Scientist: The target is a DNA binding protein from Caudoviricetes.

Its sequence is: MSKTEAYVATLPKCDLCRELGRTTDAHYDGKTKLGPWASMCDEHFEKFGIGLGTGVGQKYVVGEAPKVTEEERRQKVQEALRNNSMADLEDAVGDGDIADYL

The starting minibinder is: KRFKMAMFSKSWSVEDYRAMLALMRRKLSRDNLITQLRMFINYLEEIDDEELREVLEEAKRILEELEQ

Folding the sequences together gives this model.
């Protein structure tokens, strides 16, 4: 499963509303249909957003990210290897170096 | 790939297009901006909407400045 959430302490402001002289909380961070990544409110994500997923976009969630212990990560790596799933392997490694777990 | 770019843009107001153009100028490197401006201009020419003419001309002006 690709990452679809980004945990933040407070919501950023919508980049598109800022260009329009407005201040609106952004609920998404992601690629826009015309190229730039932006923090977007619900309206502008509907208009300009592509979707959610690693390398595509994430929904902001206010709070702390769930903790994953190193042991849990290694277990997920072993499961991905058993399943011959590169997608699961990349998900289990996260932003780390895949070579560290091989 | 599965983007229906033209269909998505039908709901955009003129000001939404202006905001997106401004965002591209602020966030993209020169080379990426040139690439995205060409796509943006082609899209606007395809829909051929008189209400977007000023946005289209501004985008063309920026592209000309970047390529000189």

Colleague: All structures and binding effects here are computed, and would need experiments to confirm them.

Scientist: What do K27R and F40M do to the binder in the first trial?

Colleague: They are predicted to boost binding greatly, and this design becomes the incumbent, the best so far. R27, in the first helix, keeps lysine's salt bridge to target D15, hydrogen bond to the target W37 backbone and contact with target P36. It also packs against that aspartate, which may suit its broad charged tip. M40, in the second helix, only grazes target L34, where phenylalanine packed, but binder Q36 now reaches that leucine. Neither substitution can be credited alone.

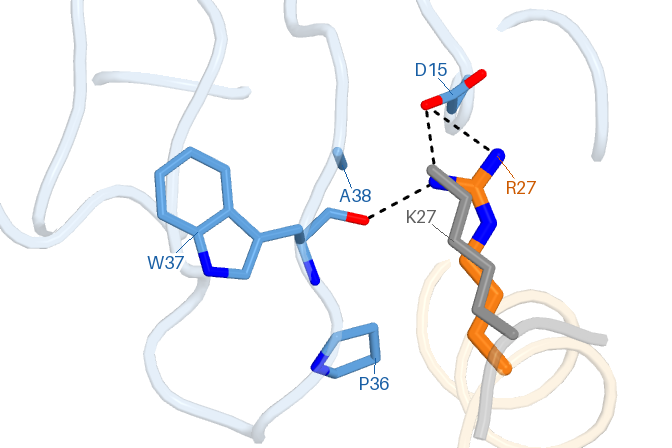
K27R beside target D15, P36, W37 and A38, with the old side chain gray, the new one orange and target residues blue. These views use one predicted model apiece and draw its polar contacts as dashes; the text follows the consensus of the predictions, so the two can differ.

Scientist: What about M7T with W12F?

Colleague: Predicted binding is much weaker than the incumbent's. Both sit in the loop before the first helix. Position 7 trades target L34 for K33, while F12 keeps tryptophan's contacts with target K47 and F48. Binder M20 loses target L16 and T32, and binder M24 loses target P36, suggesting that the loop changes loosen the helix's fit.

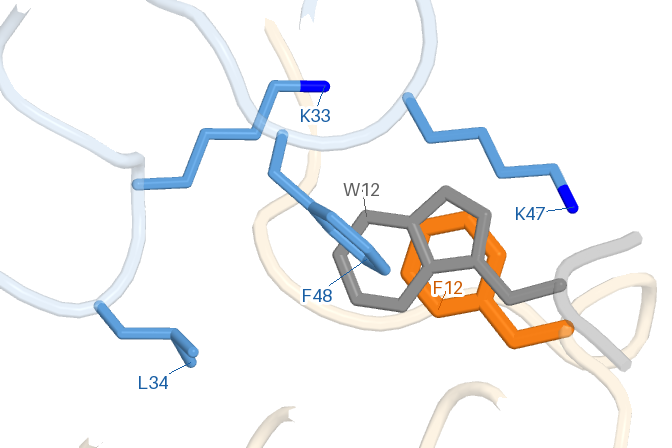
W12F near target K33, L34, K47 and F48.

Scientist: And M20F with R27K?

Colleague: That pair is predicted to destabilize the complex severely. F20 retains target L34 and F48 but loses L16 and T32, perhaps because a rigid ring cannot follow the surface as methionine does. The restored lysine keeps only target P36, this time without the salt bridge or backbone hydrogen bond.

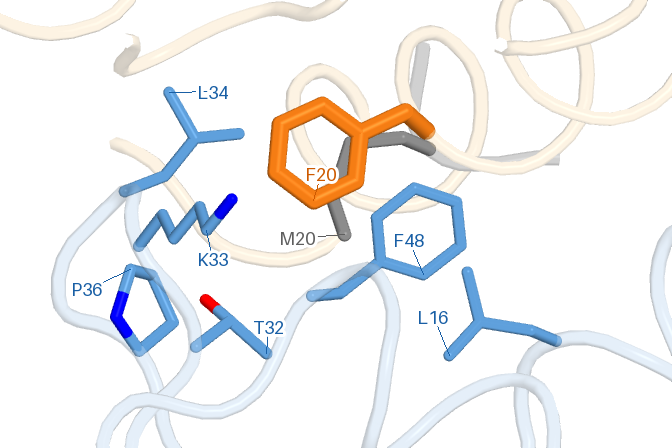
M20F among target L16, T32, L34 and F48.

Scientist: How do A19V and L28I fare?

Colleague: The variant is predicted to bind far worse. V19 adds target E19 and F48 to alanine's partners, L16 and L20. However, I28, just past the first helix, loses target G35, and binder W12, M20 and M24 all lose some packing. The branched side chains may hold their neighbors away from the target.

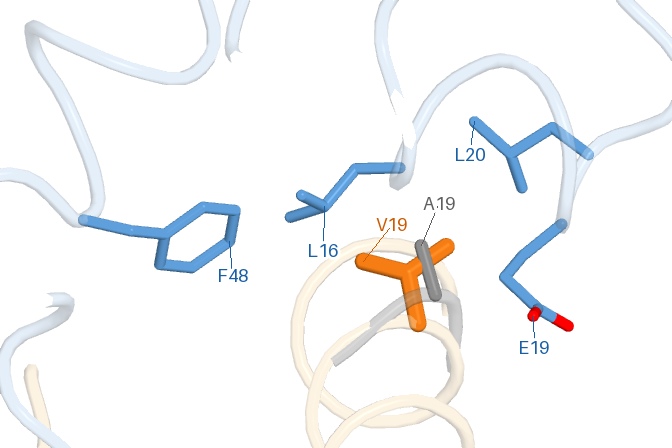
A19V facing target L16, E19, L20 and F48.

Scientist: What happens with M24Y and L28F?

Colleague: They are predicted to diminish binding sharply. In the incumbent, M24 and L28 together cover the target stretch from L34 to P36. Aromatic rings might crowd it, but the variant cannot be placed reliably, so its contacts are unknown.

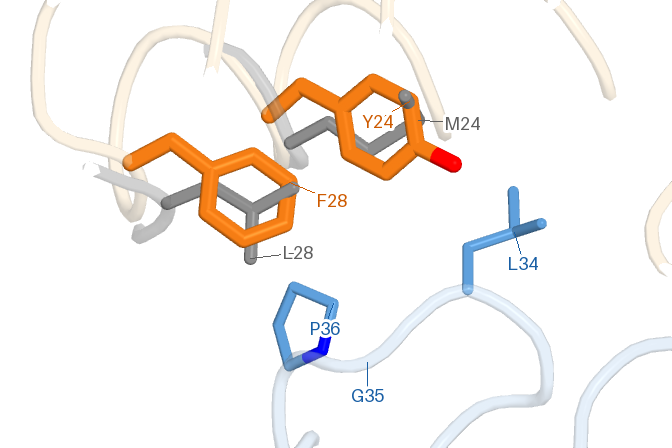
M24Y and L28F with target L34, G35 and P36.

Scientist: The next trial pairs K1N with E15D.

Colleague: Predicted binding is stronger, and both substitutions carry forward. Position 1 has no stable target contact before or after. Binder D15, in the first helix, packs against target L20 and forms a salt bridge with target R22, just as glutamate did. The contacts don't explain the gain.

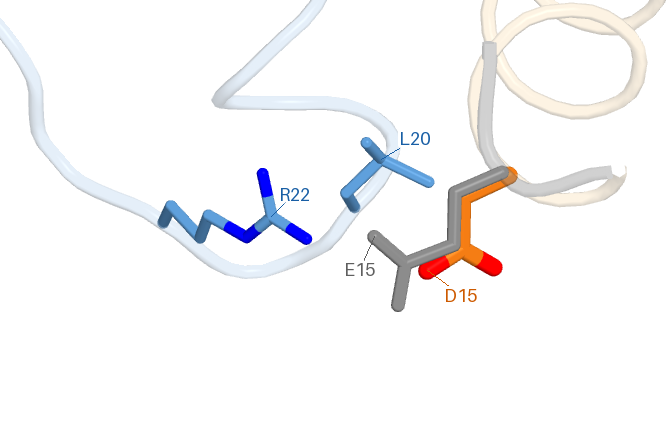
E15D beside target L20 and R22.

Scientist: What do S11P and Q36N do?

Colleague: They are predicted to destabilize the complex, so neither is kept. P11 brushes target K47, whereas serine had no lasting partner. N36 stays against target L34 and adds a hydrogen bond to its backbone. Binder F8 loses that leucine, but binder W12 and D16 gain contacts, leaving the cause unclear.

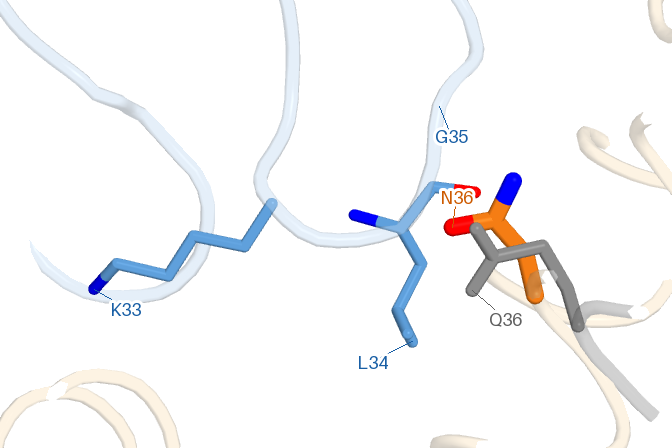
Q36N near target K33, L34 and G35.

Scientist: And Q36N with M39I instead?

Colleague: This version is predicted to bind much worse than the incumbent. N36 hydrogen bonds to the target L34 backbone but lacks glutamine's packing. Neither side chain at 39 steadily touches the target here, so any cost from isoleucine may arise within the binder's second helix.

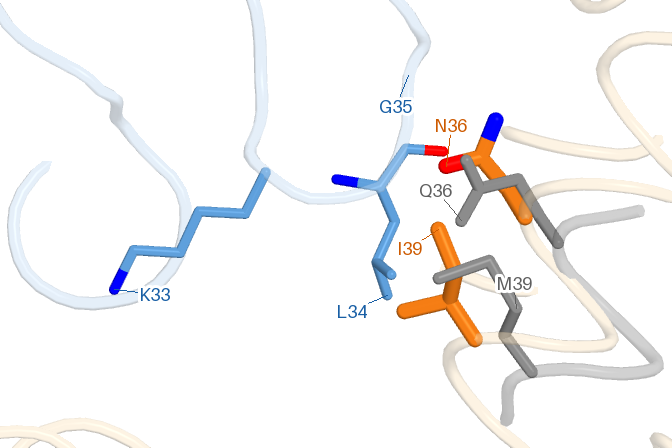
Q36N and M39I with target K33, L34 and G35.

Scientist: What about W12P, Q36N and M40I together?

Colleague: They are predicted to stabilize the complex, giving a new incumbent. P12 keeps target F48 and gives up K47. N36 preserves packing against target L34, and I40 rests on that leucine where methionine only skimmed it. Binder M7 gains a backbone hydrogen bond to target K33, and binder F8 moves from target L34 to K33 and F48, although binder D15 loses its salt bridge. Proline may set the loop in a useful shape, but its effect isn't isolated.

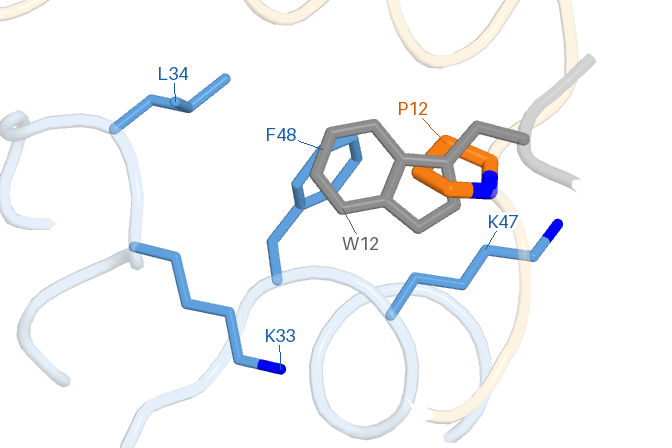
W12P alongside target K33, L34, K47 and F48.

Scientist: From there, how do K10N and L23M fare?

Colleague: Predicted binding weakens. N10 hydrogen bonds to target E46 but loses K47. M23 keeps target D15 and reaches A38, while giving up leucine's packing against target L16 and P36. That lost hydrophobic fit may matter, as may the loss of the contacts binder M7 and F8 had just gained.

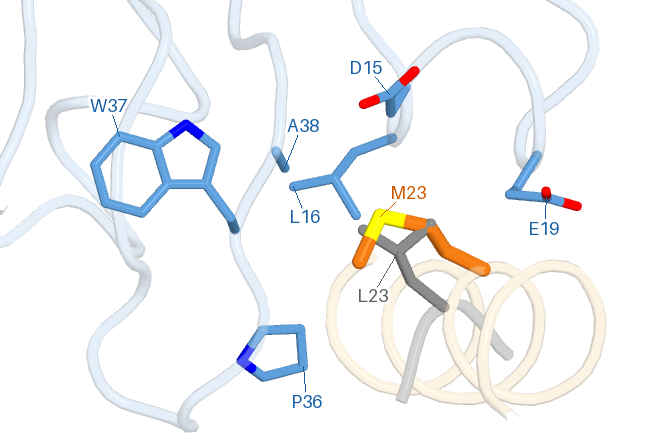
L23M among target D15, L16, P36 and A38.

Scientist: What comes of M7Y, K10D and D16I?

Colleague: They are predicted to diminish binding greatly. Y7 loses the backbone hydrogen bond to target K33, and D10 leaves target E46, possibly through charge repulsion. Binder D16 had a hydrogen bond to target H44 and a salt bridge to target K47. Isoleucine's side chain can form neither, and keeps only target F48.

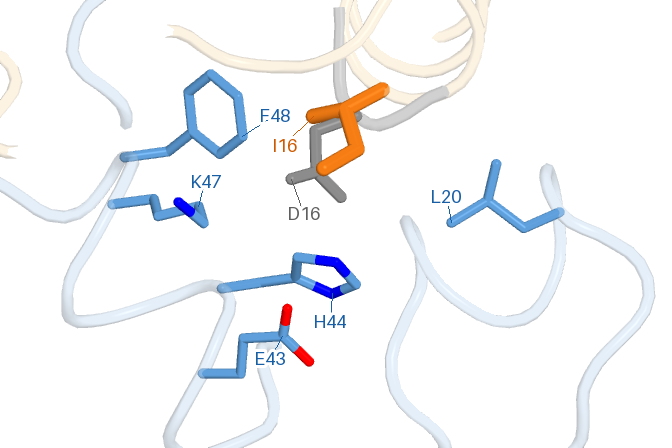
D16I near target E43, H44, K47 and F48.

Scientist: And R27F, L28I and N36D?

Colleague: The design is predicted to bind far worse. F27 loses all of arginine's contacts with target D15, P36 and W37, as might be expected of a ring with no charge or hydrogen bond donor. I28 again loses target G35, D36 lets go of target L34, and the binder shifts on the target.

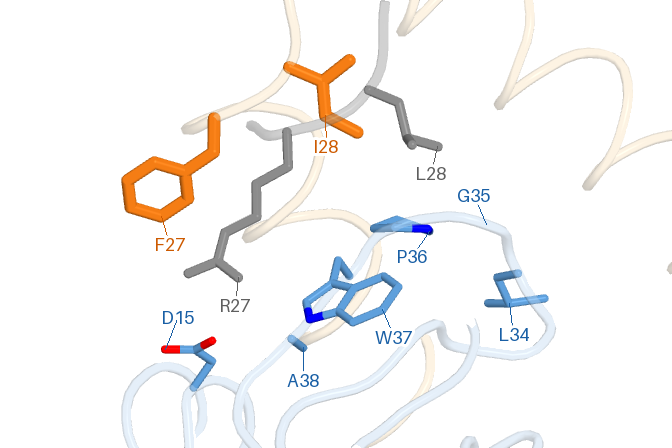
R27F and L28I with target D15, G35, P36 and W37.

Scientist: What if K10N comes with D48G?

Colleague: Predicted binding is essentially unchanged, so the incumbent stays. N10 lies against target E46 and K47 as lysine does, and binder position 48 has no persistent contact either way. This suggests that L23M was the costlier substitution when it accompanied K10N.

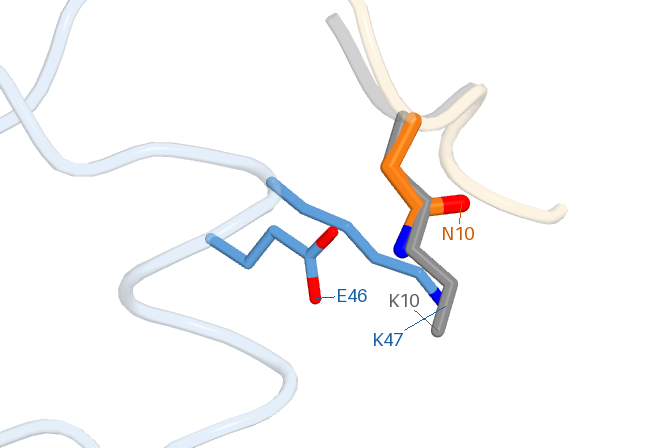
K10N beside target E46 and K47.

Scientist: How about D16A with L23K?

Colleague: They are predicted to destabilize the complex greatly. No dependable bound arrangement emerges, so I can only infer why. Alanine cannot make aspartate's polar links to target H44 and K47, and lysine would bring a charge to the hydrophobic surface of target L16 and P36.

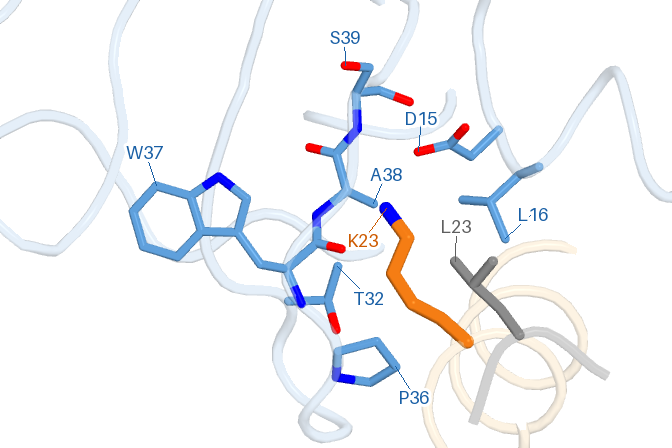
L23K, laid onto the incumbent's pose, near target D15, L16, P36 and A38.

Scientist: What do F8R and M20K do?

Colleague: The variant is predicted to bind worse. R8 leaves target K33 and F48 and scarcely reaches E46. Binder M20 spanned target L16, T32, L34, P36 and F48, of which lysine keeps only F48. Its new hydrogen bond to the target K33 backbone seems a poor exchange for the packing lost at both positions.

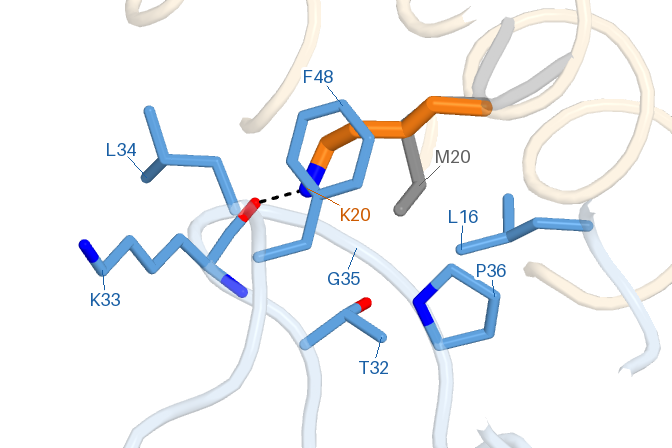
M20K among target L16, T32, K33, L34, P36 and F48.

Scientist: And K10H with R26N?

Colleague: Predicted binding holds about level, and neither is adopted. H10 keeps target E46 and K47 and adds a hydrogen bond to the glutamate. N26 loses the salt bridge to target E19, which binder L23 now touches. Either the changes offset each other or that bridge contributes little.

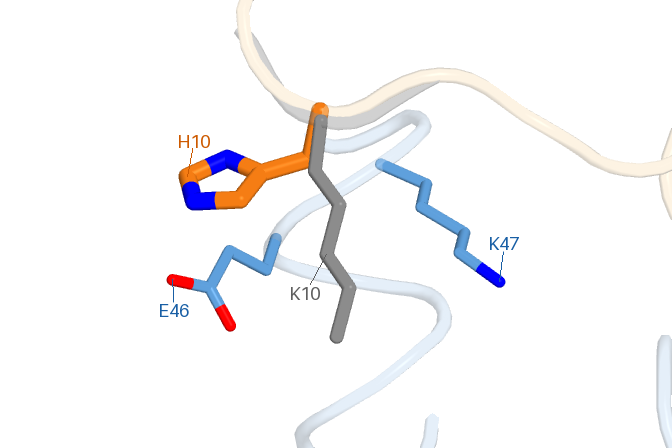
K10H next to target E46 and K47.

Scientist: What happens with D16W and A19D?

Colleague: Predicted binding is far weaker. The variant's placement is too uncertain to read contacts from. Plausibly, bulky tryptophan forfeits the salt bridge to target K47, while aspartate puts a charge where alanine nestled against target L16 and L20.

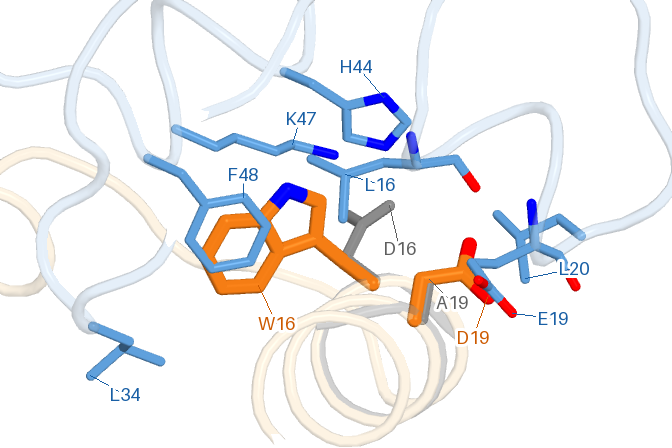
D16W and A19D, laid onto the incumbent's pose, near target L16, L20, H44, K47 and F48.

Scientist: What about P12F with R27H?

Colleague: They are predicted to diminish binding steeply, and the incumbent stands. Again the bound position is unresolved. Phenylalanine removes proline's restraint on the loop, and histidine, shorter than arginine and mostly neutral, may be unable to link target D15 with the target W37 backbone.

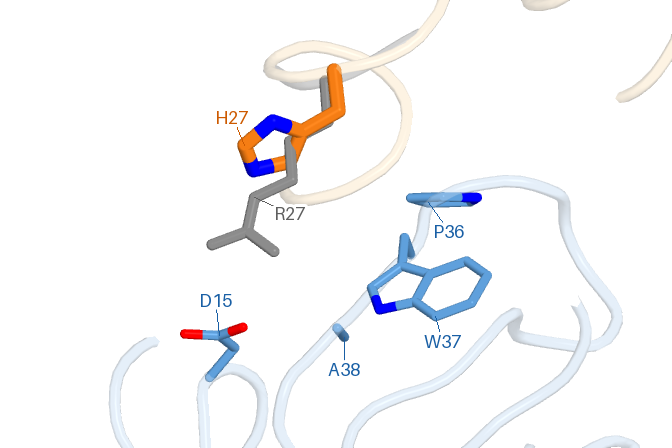
R27H with target D15, P36, W37 and A38.

Scientist: Which design is best overall?

Colleague: The one from the ninth trial, which differs from the start by K1N, W12P, E15D, K27R, Q36N and F40I. It is predicted to bind far better than the starting design, with a confidently modelled interface.

Its sequence is: NRFKMAMFSKSPSVDDYRAMLALMRRRLSRDNLITNLRMIINYLEEIDDEELREVLEEAKRILEELEQ

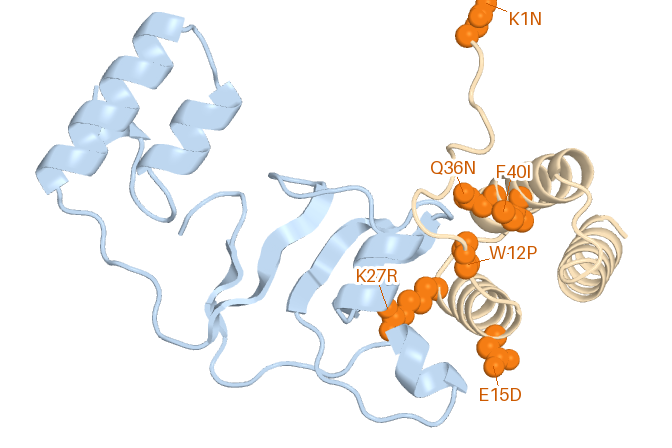
The whole final complex, with the target pale blue, the binder pale orange and side chains that differ from the start as orange spheres.

Scientist: So what does this target want from a binder?

Colleague: The predictions favor a first helix with a nonpolar face of modest bulk. A small A19 meets target L16 and L20, a flexible M20 reaches from target L16 to L34 and F48, and binder L23, M24 and the nearby L28 gather around target P36. Charged residues flank this face: binder D16 engages target H44 and K47, and binder R27 engages target D15 and the W37 backbone. They also favor binder P12, N36 and I40 as a set, with the loop against target K33 and F48 and the second helix against target L34.

Binder positions 10, 26 and 48 appear to tolerate some change. The predictions disfavor charges at binder positions 19, 20 and 23, aromatic rings at 20, 24 and 28, and replacing binder D16 or R27. Because every trial combines substitutions, each of these preferences remains an inference.